Side-chain replacements in a nanobody against an Mrr-like domain protein

The target is the restriction system protein Mrr-like N-terminal domain-containing protein from Poribacteria bacterium.

Target sequence: MSITGKKELEKPILEILADGKEWERMALVVELASRLSLTDAELSEGLGGRHAETISKSKLYRYANRAMEDLQVDGFIENPEHGIWRIKT

Starting nanobody, numbered sequentially along the chain: QVQLVESGGGLVQPGGSLRLSCAASRSISDFLIMGWYRQAPGKERESVASHRLYRKAEYADSVKGRFTISRDNAKNTVYLQMNSLKPEDTAVYYCTTTLSLREPRSWGQGTQVTVSS

In silico complex, binder last:
């Protein structure tokens, strides 16, 4: 599955956070990659056609962060501690 | 594109109940936000009930405890149960949904609810 934008990640992120537990950012992104069945090649795709040598430089990570910001602003999720995320109560 | 069709409106006496239905053209499990708005003559459209996926429903203060939003995924239908109706609830009720953030909402055509003796 090739990631084309942050909109594709909105529902999958919510599904991960639906259990109400706190998630560390990288753990959430790794779980997201697993649920989307991303290949190593897809995980190595960076923005602008660049190679991503780490997950933090991948399209997945960048778009997931953007989707999480939108979800937070729109009242779905919250950031109770630095780097920790959960569904908003 | 999502098509939304409301039904269940009508004329009811004060203290009565109505259940509005909103049939969707696609799986409602895809909806990030489901909502009901209403517009009375000469007034601005206002939110009545809103349900963000996986959160508790939120309601306008004027309807709390009387109205309940719900969904039936098997029927692809969103409901608004309206109890203890008052004349002030008279309005056209609209179902709305958001599939993706930062995209325009989808709206139904509306269904008239009239609460009168």
């Amino acid at each position: 599955m090739s990631i084309t934008g942050k909109k594709e990640l909105e529902k999958p992120i919510l599904e991960i956070l639906a259990d109400g537990k706190e998630w560390e950012r990288m753990a959430l992104v790794v779980e997201l990659a697993s649920r989307l069945s991303l290949t190593d090649a897809e995980l190595s795709e960076g923005l602008g056609g660049r190679h991503a040598e780490t997950i933090s430089k991948s399209k997945l990570y960048r778009y997931a962060n953007r989707a999480m910001e939108d979800l937070q602003v729109d009242g779905f999720i919250e950031n109770p501690e630095h780097g920790i995320w959960r569904i908003k109560t | 594109q999502v098509q939304l069709v409301e039904s269940g409106g009508g004329l009811v006496q004060p203290g009565g109940s109505l259940r509005l239905s909103c049939a969707a053209s696609r799986s409602i499990s895809d909806f990030l936000i489901m909502g009901w708005y209403r517009q009375a003559p000469g007034k601005e459209r206002e939110s009545v009930a809103s349900h963000r996926l996986y959160r508790k429903a939120e309601y306008a203060d004027s309807v709390k405890g009387r109205f309940t939003i719900s969904r039936d995924n098997a029927k692809n239908t969103v409901y608004l149960q309206m109890n203890s109706l008052k004349p002030e609830d008279t309005a056209v009720y609209y179902c709305t949904t958001t599939l993706s953030l930062r995209e325009p909402r989808s709206w139904g055509q509306g269904t008239q609810v009239t609460v009168s003796s």

All structures and binding changes here are computed predictions, not experimental observations.

What does Arg52→Ala + Ser100→Trp + Arg102→Tyr do to the starting nanobody, our baseline? Predicted binding is far weaker, and the mutant has no reliable pose. In the baseline, CDR2 Arg52 hydrogen-bonds to the target's Asp74 backbone, CDR3 Ser100 bonds to target Glu10, and CDR3 Arg102 forms salt bridges with target Asp70 and Asp74. Removing two positive charges beside this acidic patch may be costly.

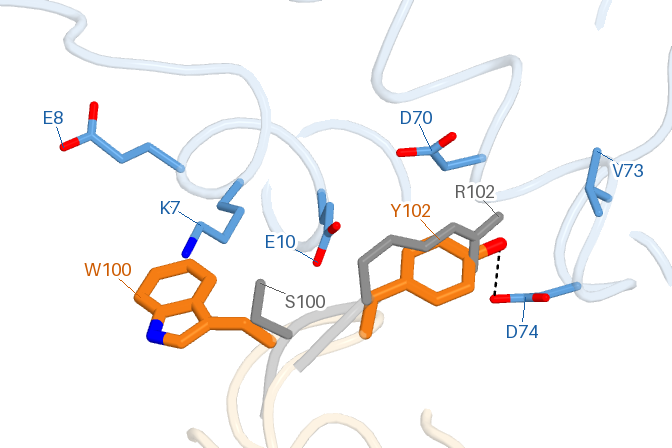
Arg102→Tyr + Ser100→Trp, old side chains gray and new orange, with target Glu10, Asp70 and Asp74 in blue. Throughout, dashed lines are the polar contacts of just the one model drawn; the text follows the consensus of the predictions, so the two can differ.

How does Leu32→Phe + Ile33→Pro + Leu101→Val fare? It is predicted to bind much more weakly, with uncertain placement. The original residues, two in CDR1 and one in CDR3, all touch target Phe76. The replacements remain nonpolar, so altered shape or proline's backbone constraint may be responsible.

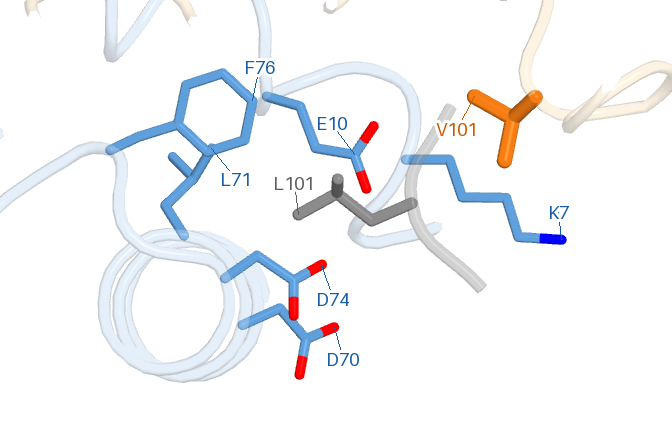
Leu101→Val overlaid on the baseline pose, near target Leu71 and Phe76.

What follows from Leu32→Ala + Tyr54→His + Leu101→Phe + Arg102→Trp? Predicted binding weakens sharply, and no dependable complex emerges. The baseline's CDR2 Tyr54 lies against target Leu14, Glu15, Ala18 and Ile87. Histidine and alanine offer less packing surface, while the CDR3 replacements add bulk and remove a charge; any could contribute.

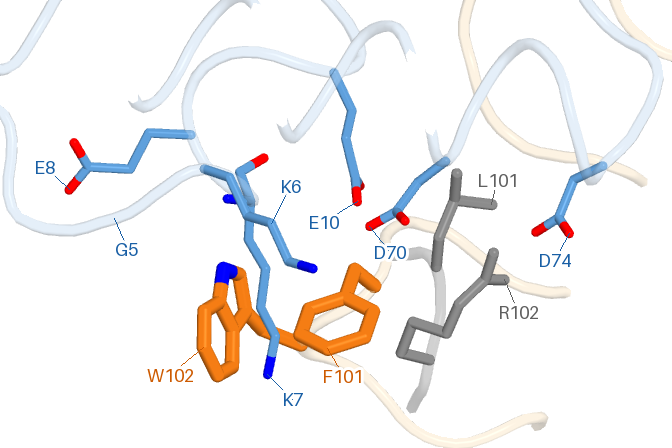
Leu101→Phe + Arg102→Trp overlaid on the baseline pose, near target Glu10, Asp70 and Asp74.

What about Leu32→Ile + Arg52→Trp? Much weaker binding is predicted, without a trustworthy pose. The binder's Leu32 normally nestles against target Glu10, Lys11 and Phe76, and its Arg52 against target Gly75 and Phe76. Branching nearer the backbone and a bulky indole might disturb this shared surface.

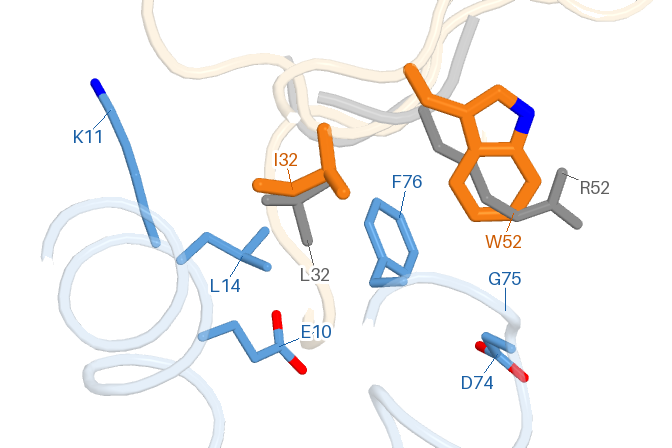
Leu32→Ile + Arg52→Trp overlaid on the baseline pose, near target Lys11, Gly75 and Phe76.

How does Leu53→Asp + Arg102→His compare? Its predicted binding is far weaker and its placement unresolved. Aspartate puts a charge where CDR2 Leu53 touches the target's nonpolar Leu14. Histidine, short and mostly neutral, probably cannot reproduce arginine's salt bridges.

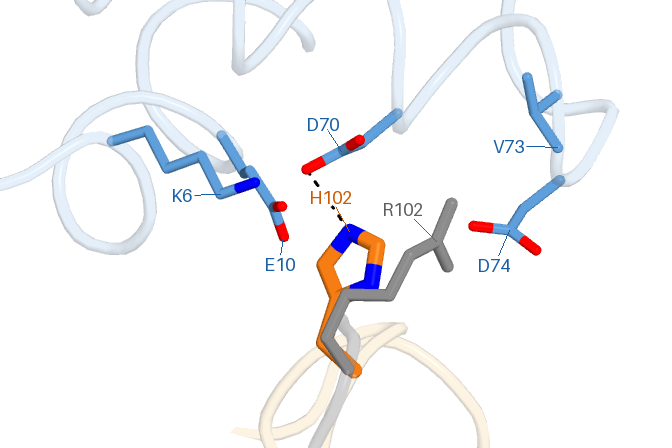
Arg102→His near target Asp70 and Asp74.

What happens with Leu32→Met + Ile33→Met + Arg52→Trp + Arg102→Asn? Predicted binding is much weaker, with no convincing pose. Three replacements reshape the binder's contact with target Phe76, and the fourth removes the charge facing target Asp70 and Asp74. Their effects cannot be separated.

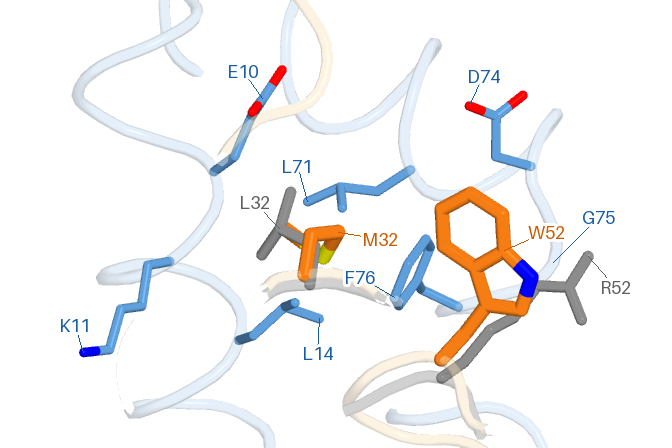
Leu32→Met + Arg52→Trp overlaid on the baseline pose, near target Glu10, Asp74 and Phe76.

Where does Ser29→Asp + Tyr54→Thr + Ser100→Asn lead? To far weaker predicted binding and an uncertain complex. Threonine may be too small to cover the target's Leu14 and Ile87 patch. However, CDR1 Ser29, which makes a backbone hydrogen bond with target Lys11, also changes, as does the serine bonded to target Glu10.

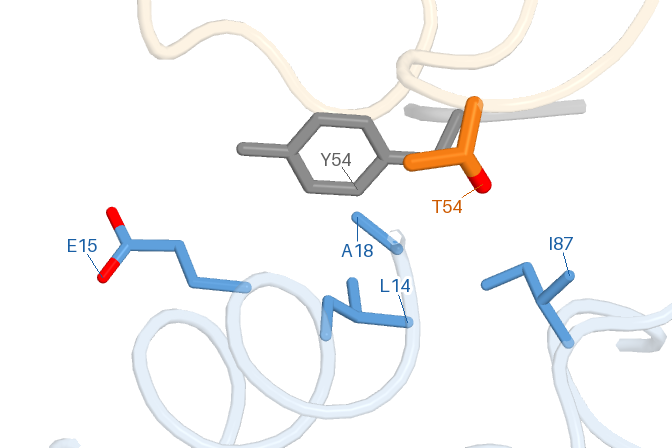
Tyr54→Thr near target Leu14, Ala18 and Ile87.

What is the effect of Ser29→Thr + Ser100→Gly? Predicted binding is about the same, so the starting nanobody remains the baseline. Threonine keeps the backbone bond with target Lys11. Glycine only grazes target Lys7 and Glu10, and binder Leu32 loses contact with target Phe76. The serine's hydrogen bond to target Glu10 therefore seems dispensable.

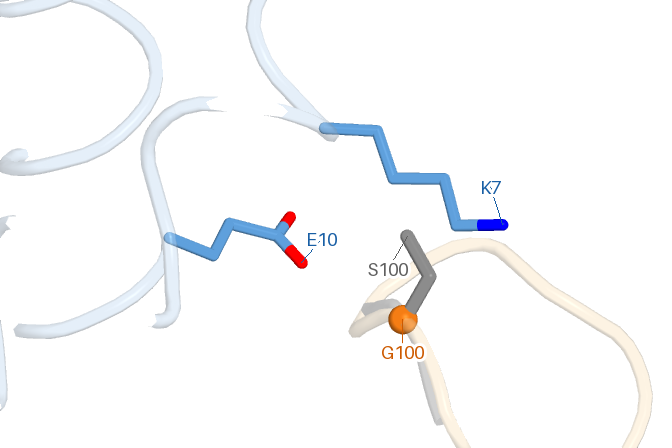
Ser100→Gly near target Lys7 and Glu10.

How does Tyr54→Phe + Ser100→Lys + Glu103→Asp fare? Predicted binding is stronger, and this mutant becomes the baseline. Phenylalanine keeps tyrosine's packing partners without the hydroxyl, which may suit a largely nonpolar patch. In CDR3, Lys100 trades the bond to target Glu10 for packing against target Lys7, while the shorter Asp103 retains the salt bridge to that lysine. No single replacement can be credited.

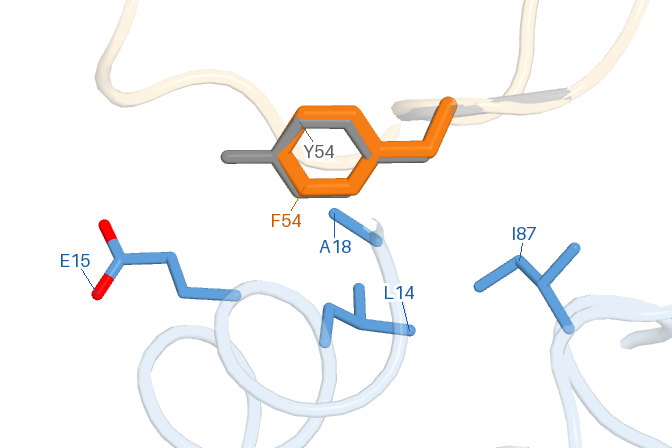
Tyr54→Phe near target Leu14, Glu15, Ala18 and Ile87.

What comes of Leu53→Arg + Arg55→Leu + Arg102→Ala? Binding is predicted to be far weaker, and the mutant cannot be placed reliably. In the baseline, CDR2 Arg55 hydrogen-bonds to the target backbone at Gly75 and Lys88, which leucine's side chain cannot do. Alanine cannot form the CDR3 salt bridges, and the new arginine brings charge beside target Leu14.

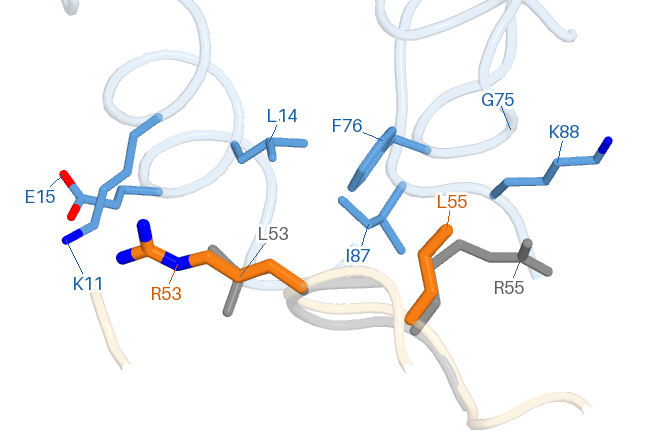
Arg55→Leu + Leu53→Arg overlaid on the baseline pose, near target Leu14, Gly75 and Lys88.

And Ser29→Lys + Leu32→Ile + Leu99→Glu + Leu101→Gln? Predicted binding weakens greatly, leaving no credible pose. Binder Leu101 sits among target Glu10, Asp70, Leu71, Asp74 and Phe76, where polar glutamine may pack poorly. The new lysine and glutamate could also meet like charges at target Lys11 and Glu10, respectively.

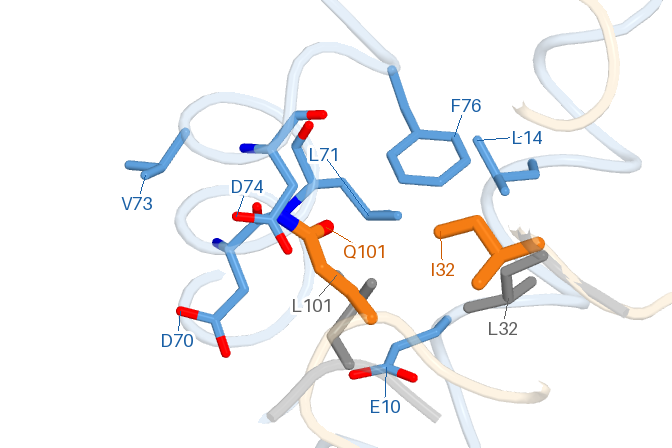
Leu101→Gln + Leu32→Ile overlaid on the baseline pose, near target Glu10, Leu71 and Phe76.

What does Ile28→Val + Leu99→Ile do? It gives stronger predicted binding, and both replacements join the baseline. CDR1 position 28 has no persistent target contact before or after, and CDR3 position 99 still just brushes target Glu10. Binder Lys100 gains a hydrogen bond to the target's Lys7 backbone, suggesting an indirect effect through loop shape.

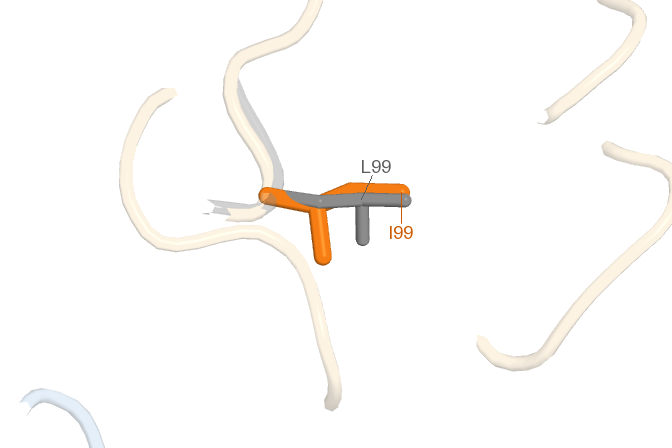
Leu99→Ile, with no target residue close enough to draw.

How does Arg52→Lys + Arg55→His + Lys56→Arg + Lys100→Tyr compare? Stronger binding is predicted, and all four carry forward. Binder Lys52 gives up the bond to target Asp74 but rests against target Gly75 and Phe76. Binder His55 bonds to the target backbone at Phe76 and Lys88 and packs against target Phe76 and Ile87, while CDR2 position 56 still lacks lasting contact. Tyrosine stays against target Lys7 without the backbone bond, and binder Leu53 shifts from target Leu14 to Lys11. Better packing may outweigh the lost bonds.

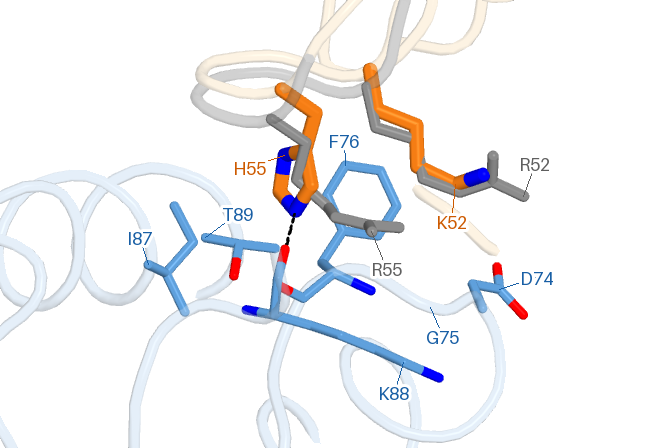
Arg55→His + Arg52→Lys near target Gly75, Phe76, Ile87 and Lys88.

What happens with Ser29→Asn + Leu101→Phe? Predicted binding is much weaker, and the pose is unresolved. Binder position 29 has tolerated threonine, whereas every mutant replacing Leu101 fares badly. The site by target Leu71 and Phe76 may require leucine's shape, although asparagine could share the blame.

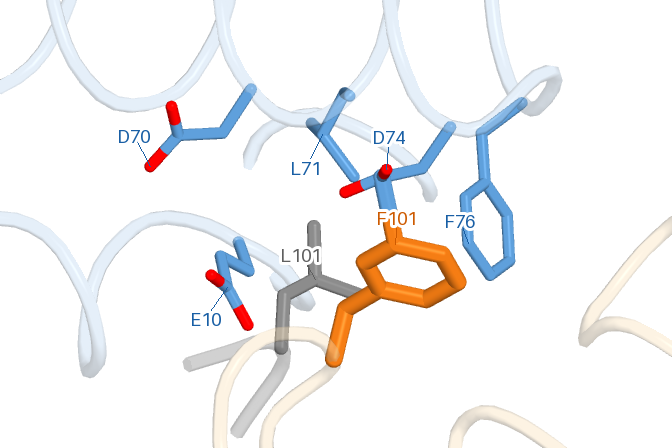
Leu101→Phe near target Leu71, Asp74 and Phe76.

What results from Phe54→Tyr + Tyr100→Thr? Far weaker binding is predicted. Yet binder position 54 still touches target Leu14, Glu15 and Ala18, and position 100 still touches target Lys7, so the contacts do not explain it. The restored hydroxyl at 54 or the lost ring at 100 might matter.

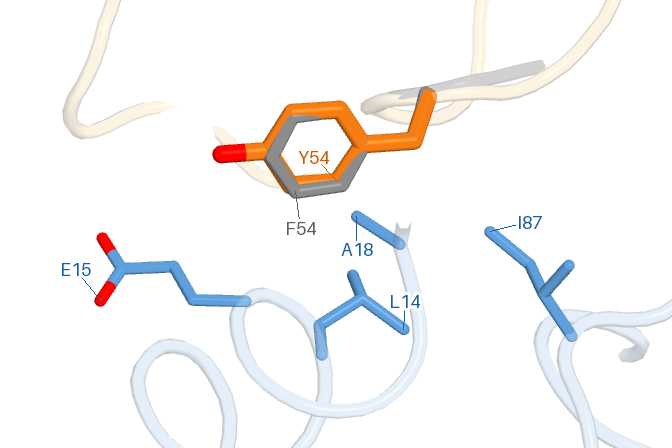
Phe54→Tyr near target Leu14, Glu15 and Ala18.

How does Asp30→Ser + Phe54→Leu + Asp103→Gln fare? Predicted binding weakens markedly. The neutral replacements lose the salt bridges from CDR1 Asp30 to target Lys11 and from CDR3 Asp103 to target Lys7. Leucine exchanges contact with target Glu15 for Ile87, and binder Leu32 and Leu53 both leave target Lys11. Binder Lys52 swaps packing at target Gly75 for a bond to the Asp74 backbone. Lost charge pairing is a plausible cause, though not isolated.

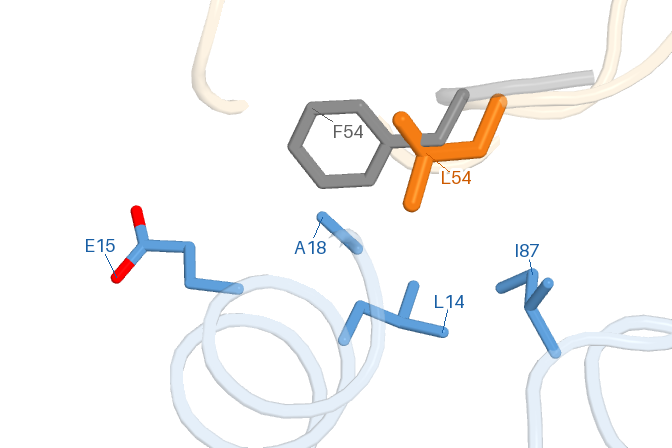
Phe54→Leu near target Leu14, Ala18 and Ile87.

What about His55→Arg + Ile99→Leu + Arg102→Gly? This mutant is predicted to bind far more weakly, and the baseline stands. Arginine bonds to the target backbone at Gly75, Lys88 and Thr89, and leucine loses a faint contact with target Glu10. Glycine forfeits the salt bridges to target Asp70 and Asp74, a likely cost, though the two reversions may contribute.

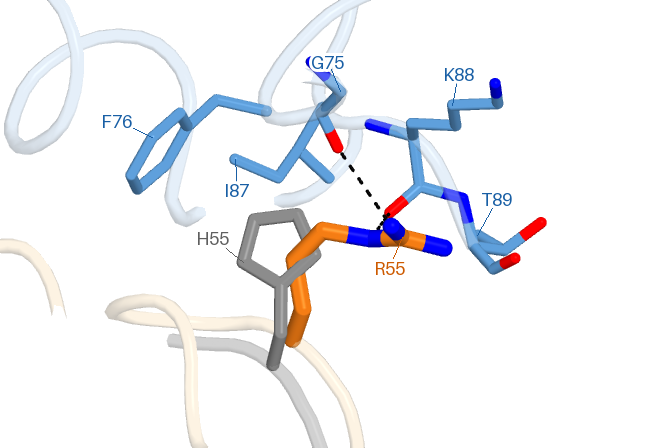
His55→Arg near target Gly75, Lys88 and Thr89.

The best design carries Ile28→Val + Arg52→Lys + Tyr54→Phe + Arg55→His + Lys56→Arg + Leu99→Ile + Ser100→Tyr + Glu103→Asp. Its interface is confidently modelled, and its predicted binding is far stronger than the starting nanobody's.

Final sequence: QVQLVESGGGLVQPGGSLRLSCAASRSVSDFLIMGWYRQAPGKERESVASHKLFHRAEYADSVKGRFTISRDNAKNTVYLQMNSLKPEDTAVYYCTTTIYLRDPRSWGQGTQVTVSS

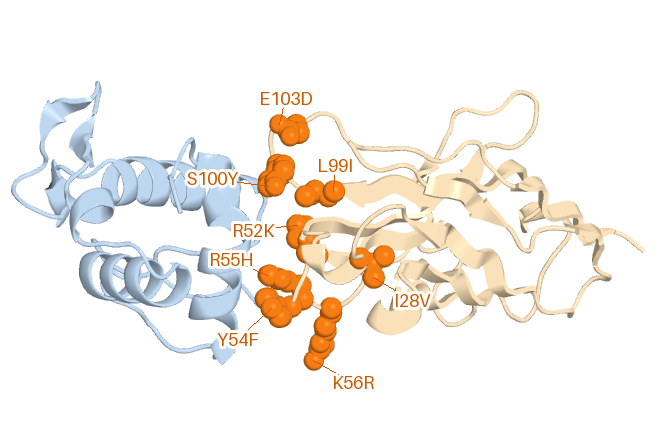
The final complex, target pale blue and binder pale orange, with side chains that differ from the start as orange spheres.

Because replacements always come in groups, preferences at single positions are inferences. The predictions favor a nonpolar core of binder Leu32, Ile33 and Leu101 around target Phe76, with binder Phe54 over target Leu14 and Ala18. They favor complementary charges around that core: binder Arg102 for target Asp70 and Asp74, and binder aspartates at 30 and 103 for target Lys11 and Lys7. The preferred combination also has binder Lys52 beside target Gly75, binder His55 bonding to the target backbone, and binder Tyr100 against target Lys7. In the binder, the predictions argue against reshaping Leu32 or Leu101, shrinking the ring at 54, placing charge at 53, or neutralizing positions 30, 52, 102 and 103.